Mutations in a minibinder directed at a bacterial DUF3830 family protein

The target was a bacterial protein of the DUF3830 family, with the sequence: MTTRRLYLKFVDKDVQGNIDLYWENAPVTCETIWNALVNPVRMPAGHAMFAGPEIMTGLPAEAQTFDPLSIPAENQTCFPIAGELLWFYQAKNLMKGMTDEFWEIGMFYDNGGRIFGPIGWTPCNIFGRMTEGLEEVAAACRSIRIEGIQTVEVGRLA

The starting minibinder had the sequence: SYSKEIEELKKKIKEKAKEFPNLEIYDSKNGLTVEVDDPNDDYKELMYLGYQLFFVASKLALE

Folding the sequences together gives this model.
């Protein structure tokens, strides 16, 4: 393989963006997520409430095939740029008053994003960037505010 | 039911949001988004409610 890339597709809109991976700066995150995506996965995507232009999705049970605590902090920021993807593992009881577990893949569809949430400023691993199809995907991301949660597919780009 | 939890959470968010008169609120089926220019600790309760809403709405969507 000359280059390993991912994609993110809004299933019901047939809108897809292609994602370059940051192998040099986030190697463990990239390898782990790549390996977990043996098959494409489908998950709900919601719009972030306070991070700005972010959608939140994640890995379903069939892709939760690794110890998420084994991924070290890599290439972290609170201020991603347009197209960038974050990885964040929310362990049970990590957040005050919450027991939920979340294997998060977030994507910022425009500039001005900030990773600020229930526990404050939360630097996350930035492991890729959507470099193709971002304009059309960003429009789909904005539609979540009006239309509600939509299904996305994340997988290995052939 | 998850639908009932969603409606309860949306009500709580809307009530809390009255404390912040310049918030942009987007109301959708099974969802609600709040937009702020300068997030800070004053919004912590809204952020917790928003995260809870996302998780419940995601569970409903996966049924």
């Amino acid at each position: 393989m000359t280059t390993r890339r991912l994609y993110l597709k809004f299933v019901d809109k047939d809108v897809q963006g292609n994602i370059d991976l940051y192998w040099e700066n986030a190697p463990v995150t990239c390898e782990t997520i790549w390996n977990a995506l043996v098959n494409p996965v489908r998950m709900p995507a919601g719009h972030a409430m306070f991070a700005g232009p972010e959608i939140m999705t994640g890995l379903p049970a069939e892709a939760q095939t690794f110890d998420p605590l084994s991924i070290p902090a890599e290439n972290q920021t609170c201020f991603p740029i347009a197209g960038e993807l974050l990885w964040f593992y929310q362990a049970k009881n990590l957040m005050k008053g919450m027991t939920d577990e979340f294997w998060e893949i977030g994507m910022f569809y425009d500039n001005g994003g900030r990773i600020f949430g229930p526990i404050g400023w939360t630097p996350c691993n930035i492991f890729g960037r959507m470099t193709e199809g971002l304009e059309e995907v960003a429009a789909a991301c904005r539609s979540i505010r009006i239309e509600g949660i939509q299904t996305v597919e994340v997988g290995r780009l052939a | 039911s998850y639908s009932k939890e969603i409606e309860e959470l949306k009500k709580k968010i809307k009530e809390k949001a009255k404390e912040f008169p310049n918030l942009e609120i987007y109301d959708s089926k099974n969802g609600l988004t709040v937009e702020v220019d300068d997030p800070n600790d004053d919004y912590k309760e809204l952020m917790y409610l928003g995260y809870q809403l996302f998780f419940v709405a995601s569970k409903l969507a996966l049924e």

All structures were computed, and effects on binding were inferred from the predicted interfaces rather than measured.

The first round changed the binder's asparagine 40 to leucine and aspartate 41 to tyrosine. Both loop residues had only grazed the target's Phe116. The mutations were expected to lower affinity sharply, and the starting design remained the template, the best design so far. No reliable complex emerged, perhaps because the loop needed its polar residues to hold its shape.

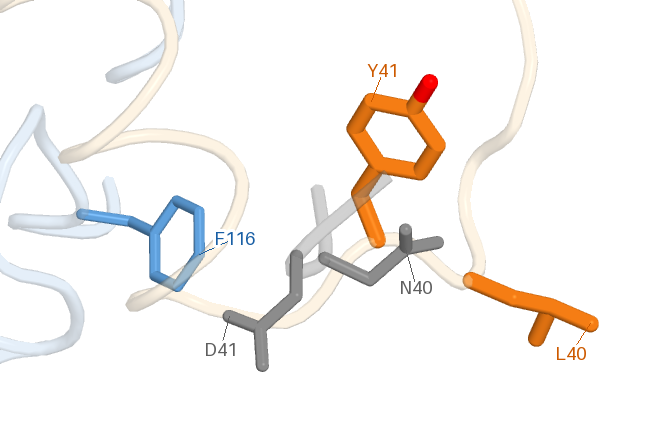
Asparagine 40 to leucine and aspartate 41 to tyrosine, overlaid on the template's pose near Phe116, with old side chains gray, new ones orange and target residues blue. Dashes in these pictures mark polar contacts in a single prediction; some don't hold up in repeat predictions, and the text doesn't count them.

The second round changed glutamate 35 to phenylalanine and aspartate 41 to glycine. Glu35, on the binder's second strand, had formed a salt bridge with the target's Arg145. Modeling suggested that the binder lost much of its affinity, and the template was kept. The variant could not be placed with confidence; the missing charge pair or a floppier loop might have been responsible.

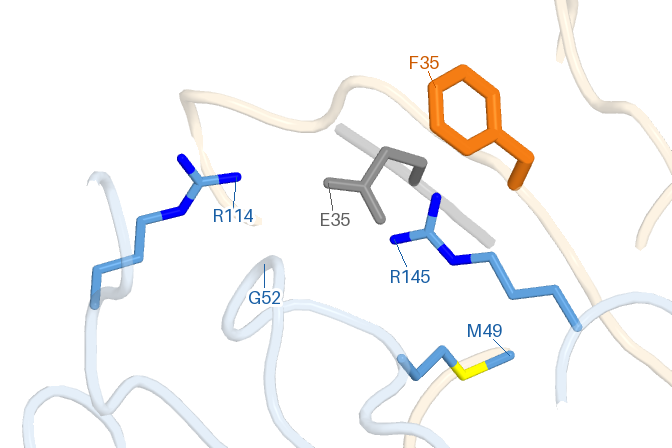
Glutamate 35 to phenylalanine, with target residues Met49, Arg114 and Arg145.

Next came tyrosine 43 to leucine and phenylalanine 55 to tyrosine. Tyr43 had rested against the target's Phe50, and Phe55, on the second helix, against its Gln90, Met98, Asp100 and Phe102. In the model, the pair left the binder worse at binding and was dropped. Leu43 scarcely reached Phe50, while Tyr55 hydrogen-bonded to Asp100 but lost its other partners. One polar bond probably could not repay the packing lost at both sites.

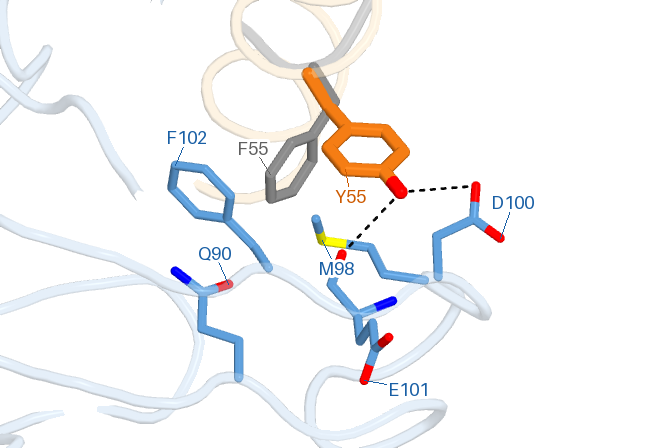
Phenylalanine 55 to tyrosine, with target residues Gln90, Met98, Asp100 and Phe102.

In the fourth round the binder was altered from aspartate 41 to proline and from leucine 62 to tyrosine, Leu62 having lain against the target's Pro44. Its predicted grip was greatly loosened, and the template stood. Tyr62 kept Pro44 and hydrogen-bonded to the target's Met43 backbone, but the binder's Ala61 left Pro44, and Pro41 made no lasting contact. Asp41 had now been replaced in three poor variants, hinting at a structural role, although it was never changed alone.

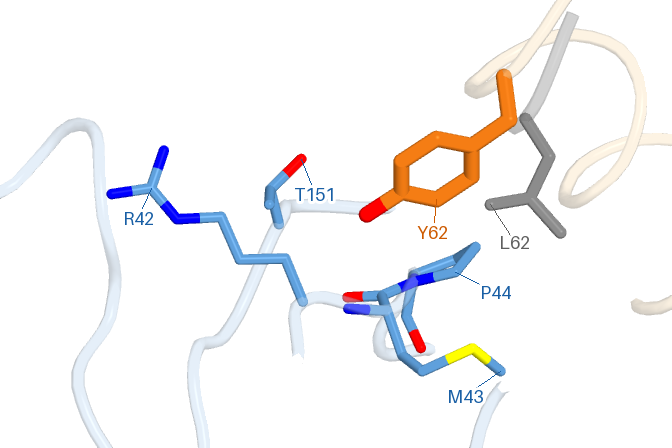
Leucine 62 to tyrosine, with target residues Met43 and Pro44.

The fifth round changed leucine 32 to phenylalanine, in a loop that brushed the target's Met49, and glutamate 35 to threonine, at the salt bridge to Arg145. With these mutations, binding was predicted to be far poorer, and neither was kept. Phe32 found no stable partner, and Thr35 offered Arg145 a hydrogen bond and packing but no charge. Charge pairing with this arginine may have mattered, though the larger ring could also have disturbed the fold.

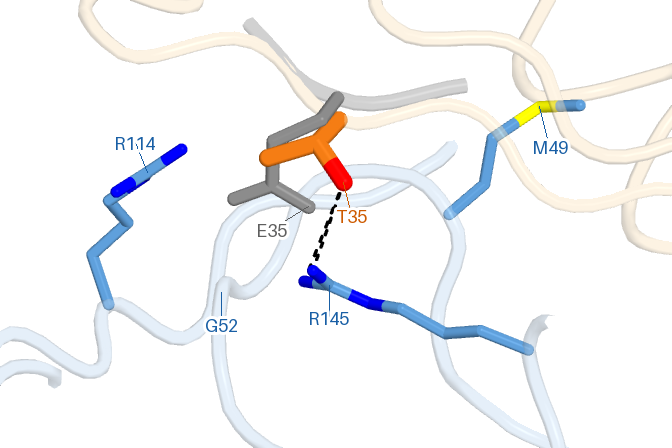
Glutamate 35 to threonine, with target residues Met49, Arg114 and Arg145.

The sixth round changed asparagine 40 to valine, at the fringe of the target's Phe116, and phenylalanine 55 to valine, beside its Gln90, Met98, Asp100 and Phe102. The pair was expected to lower affinity and was set aside. Val40 remained peripheral, and Val55 touched only Asp100. As with tyrosine, Met98 and Phe102 were lost, suggesting that this patch preferred a large, wholly nonpolar ring.

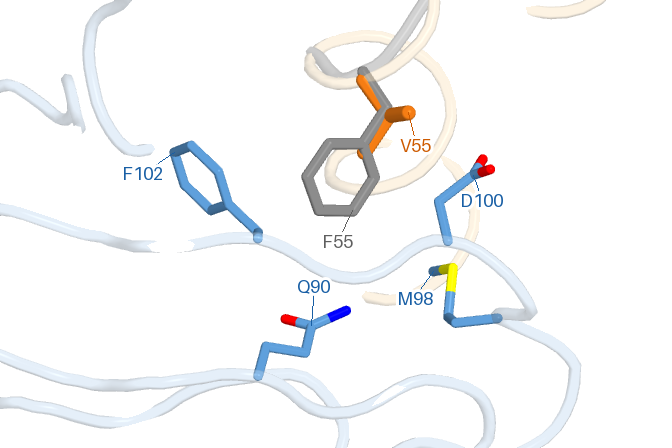
Phenylalanine 55 to valine, with target residues Gln90, Met98, Asp100 and Phe102.

Serine 28 to proline was then combined with asparagine 40 to threonine. Ser28, in a binder loop, had touched the target's Ile146. Modeling suggested that the binder lost affinity, so the template was unchanged. Pro28 extended its packing to Glu147 and Gly148, while Thr40 still only skimmed Phe116. These contacts did not explain the decline, although every variant lacking Asn40 had fared poorly.

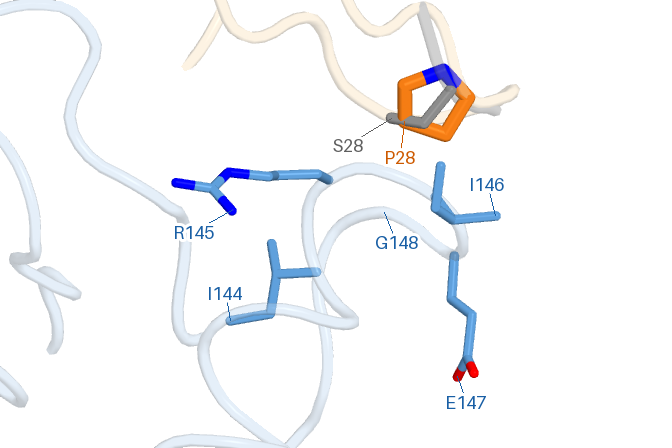
Serine 28 to proline, with target residues Ile146, Glu147 and Gly148.

The eighth round changed isoleucine 13 to valine and leucine 46 to glycine. Ile13, in the first helix, had hardly reached the target's Met49, whereas Leu46, in the second, had pressed against its Phe50. In the model, the binder appeared much worse at binding and was discarded. No dependable pose was found. Glycine probably both weakened the helix and removed nonpolar cover from Phe50.

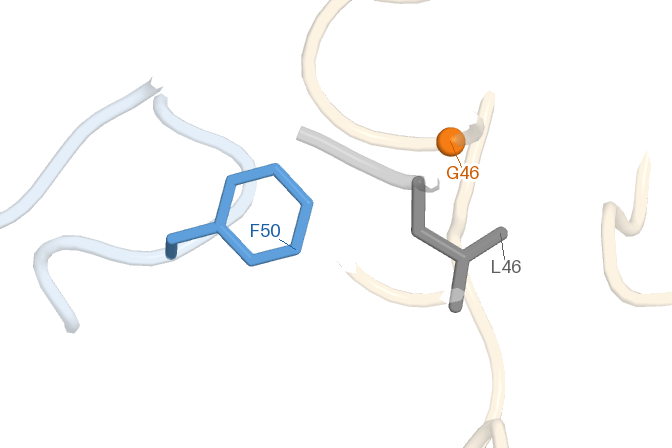
Leucine 46 to glycine, with target residue Phe50.

The binder was next altered from leucine 46 to glutamine, again beside the target's Phe50, and from lysine 59 to threonine, where the lysine had formed a salt bridge with the target's Asp100. Its predicted grip was severely loosened, and the template was retained. The pose was again uncertain. A polar amide would suit Phe50 poorly and threonine could not pair charges with Asp100, but the two effects were inseparable.

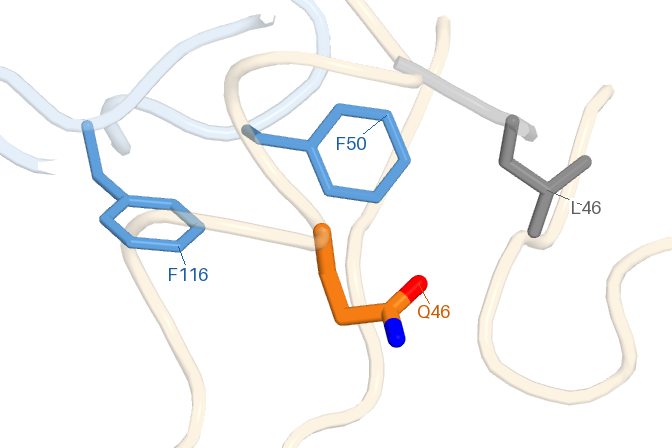
Leucine 46 to glutamine, overlaid on the template's pose, with target residues Phe50 and Phe116.

The tenth round changed threonine 33 to aspartate and serine 58 to threonine. Thr33, on the second strand, had touched the target's Met49, and Ser58 its Pro44. With these mutations, binding was predicted to be better, and the variant became the template. Asp33 kept Met49, reached His47 and formed a salt bridge with Arg145, to which the binder's Val34 backbone also hydrogen-bonded. Thr58 stayed against Pro44. Either the added charge pair or threonine's extra methyl group could have helped.

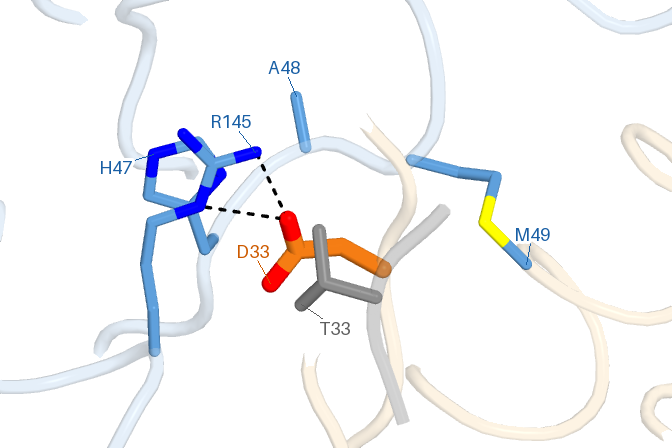
Threonine 33 to aspartate, with target residues His47, Met49 and Arg145.

The eleventh round changed aspartate 27 to arginine, in a loop just within reach of the target's Arg145, and threonine 58 to asparagine, against its Pro44. The mutations were expected to lower affinity greatly and were not adopted. Asn58 still met Pro44, and Arg27 grazed Arg145 and Ile146, but the binder lost the Asp33 contact with His47 and the Val34 hydrogen bond. Repulsion between the arginines was plausible, as was a poor match between an amide and the proline ring.

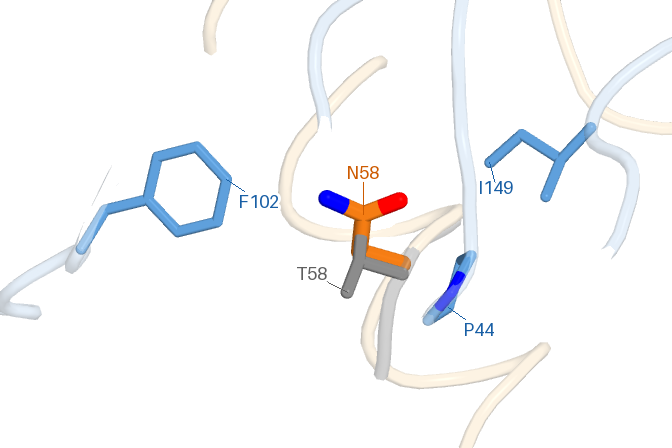
Threonine 58 to asparagine, with target residues Pro44, Phe102 and Ile149.

Serine 28 to proline, beside the target's Ile146, returned in the twelfth round with tyrosine 51 to methionine. Tyr51, on the second helix, had contacted the target's Met95, Met98 and Pro118. Modeling suggested that the binder gained affinity, and both mutations entered the template. Pro28 lay along the target from Arg145 to Gly148, and Met51 reached Met56 while keeping Met98 and Pro118. A flexible side chain may have fitted this methionine-rich patch better. Since Pro28 had also appeared in a weaker variant, its own contribution remained unclear.

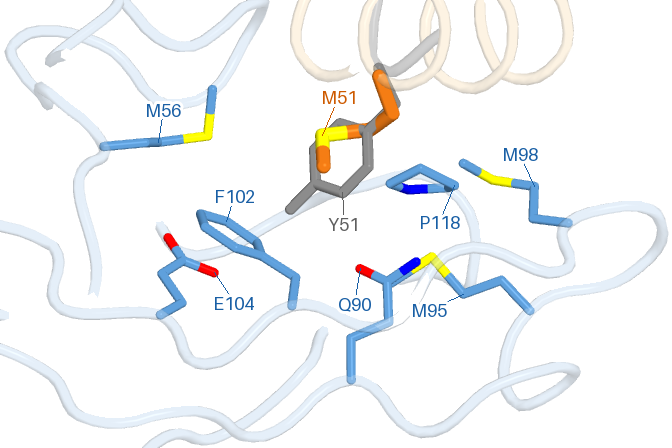
Tyrosine 51 to methionine, with target residues Met56, Met95, Met98 and Pro118.

The thirteenth round changed aspartate 33 to glutamate and tyrosine 48 to lysine. Asp33 had paired with the target's Arg145 and touched His47; Tyr48 had contacted the target's Lys96, Met98 and Pro118, hydrogen-bonding to the proline's backbone. In the model, the binder appeared worse at binding, so the template stood. Glu33 touched both former partners without the salt bridge, and Lys48 kept only Met98. The longer acid may have been misaligned, and lysine brought a like charge near Lys96.

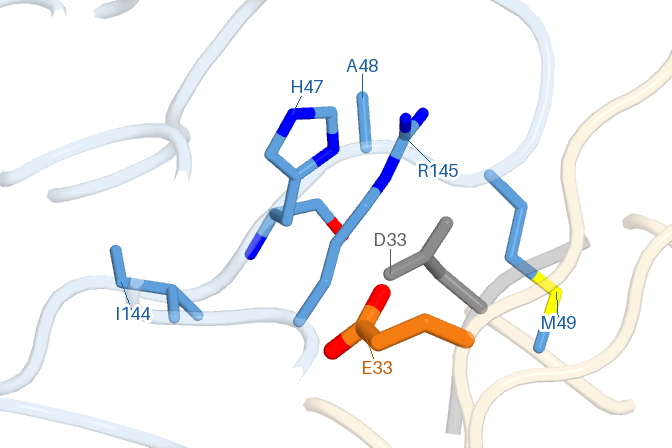
Aspartate 33 to glutamate, with target residues His47 and Arg145.

The binder was then altered from glycine 31 to tyrosine and from tyrosine 48 to glutamate. Gly31, in a loop, had lacked any consistent contact, while Tyr48 had spanned the target's Lys96, Met98 and Pro118. The predicted grip was tightened, and this variant became the template. Tyr31 settled against the target's Gly46, His47, Ile144 and Ile149 and hydrogen-bonded to the His47 backbone. Glu48 touched only Lys96, without a salt bridge, and the binder's Lys44 now hydrogen-bonded to the Pro118 backbone. The newly covered surface and an acid near Lys96 were both plausible contributors.

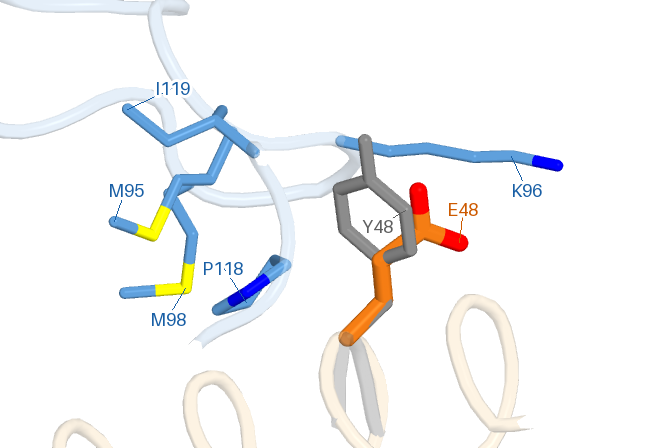
Tyrosine 48 to glutamate, with target residues Lys96, Met98 and Pro118.

The fifteenth round changed valine 34 to threonine and glutamate 35 to leucine. Val34 had sat against the target's Met49 and Phe50, and Glu35 had paired with its Arg145. With these mutations, binding was predicted to be comparable, and the template was kept. Thr34 gave up Phe50 but hydrogen-bonded to the Met49 backbone and, through its own backbone, to Arg145; Leu35 made only glancing contacts. Glu35 may have been dispensable here because Asp33, absent when it was replaced earlier, also supplied an acid beside Arg145.

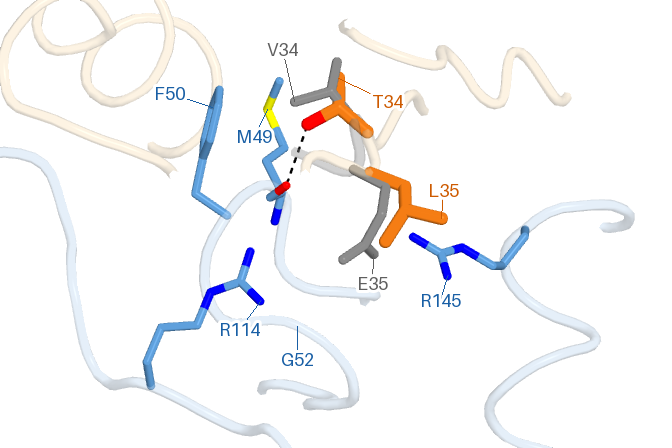
Valine 34 to threonine and glutamate 35 to leucine, with target residues Met49, Phe50 and Arg145.

The sixteenth round changed leucine 46 to methionine and methionine 47 to serine. Both had lain against the target's Phe50, and Met47 also against Phe116, Gly117 and Pro118. The pair was expected to lower affinity drastically and was rejected. No trustworthy complex was obtained. Serine was probably too small and polar for this surface, although every variant lacking Leu46 had likewise failed to dock convincingly.

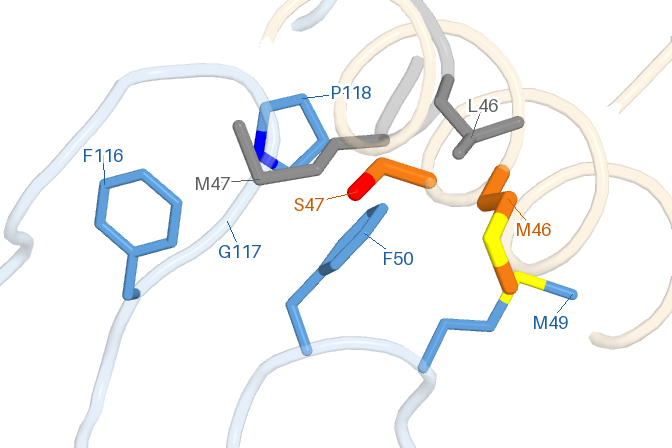
Leucine 46 to methionine and methionine 47 to serine, with target residues Phe50, Phe116, Gly117 and Pro118.

The seventeenth round changed phenylalanine 54 to valine and alanine 57 to valine. Phe54 had contacted the target's Gly46, Met56 and Phe102, and Ala57 its Ile149. Modeling suggested a large loss of affinity, and the template stayed. Val54 no longer reached Gly46, Val57 remained on Ile149, and the binder's Pro28 and Tyr31 lost part of their packing. Shrinking one side chain while enlarging another may have shifted the binder, and valine also suits helices poorly.

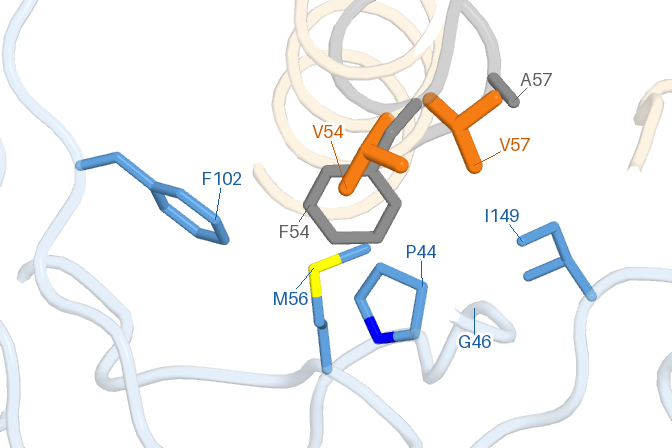
Phenylalanine 54 to valine and alanine 57 to valine, with target residues Gly46, Met56, Phe102 and Ile149.

The best design overall came from the fourteenth round and carried Pro28, Tyr31, Asp33, Glu48, Met51 and Thr58. It had a confidently modeled interface and was predicted to bind far better than the starting design. Its sequence was: SYSKEIEELKKKIKEKAKEFPNLEIYDPKNYLDVEVDDPNDDYKELMELGMQLFFVATKLALE

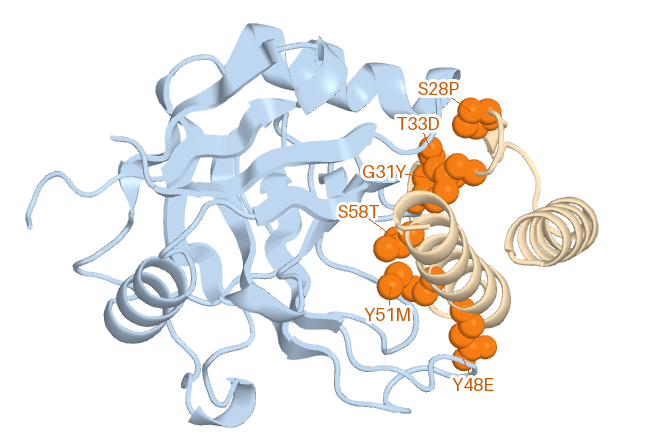
The final complex, with the target pale blue, the binder pale orange and side chains differing from the start shown as orange spheres.

Although mutations were always tested in pairs, the predictions favored a consistent arrangement. Its core was nonpolar and lay on the binder's second helix: Leu46 and Met47 against the target's Phe50 and the stretch from Phe116 to Pro118, a flexible Met51 among the target's methionines, and Phe54 and Phe55 against its Met56, Met98 and Phe102. Around this core, they favored proline at binder position 28 along the target's Arg145 to Gly148, tyrosine at 31 by His47 and Ile149, and a compact residue at 58 on Pro44. The preferred charges complemented the target's, with an acid at Arg145, particularly Asp33, an acid near Lys96, and Lys59 opposite Asp100. The predictions argued against shrinking the core side chains or making them more polar, placing positive charge near Arg145 or Lys96, and replacing the binder's Asn40 or Asp41, which seemed to matter despite their slight contact with the target.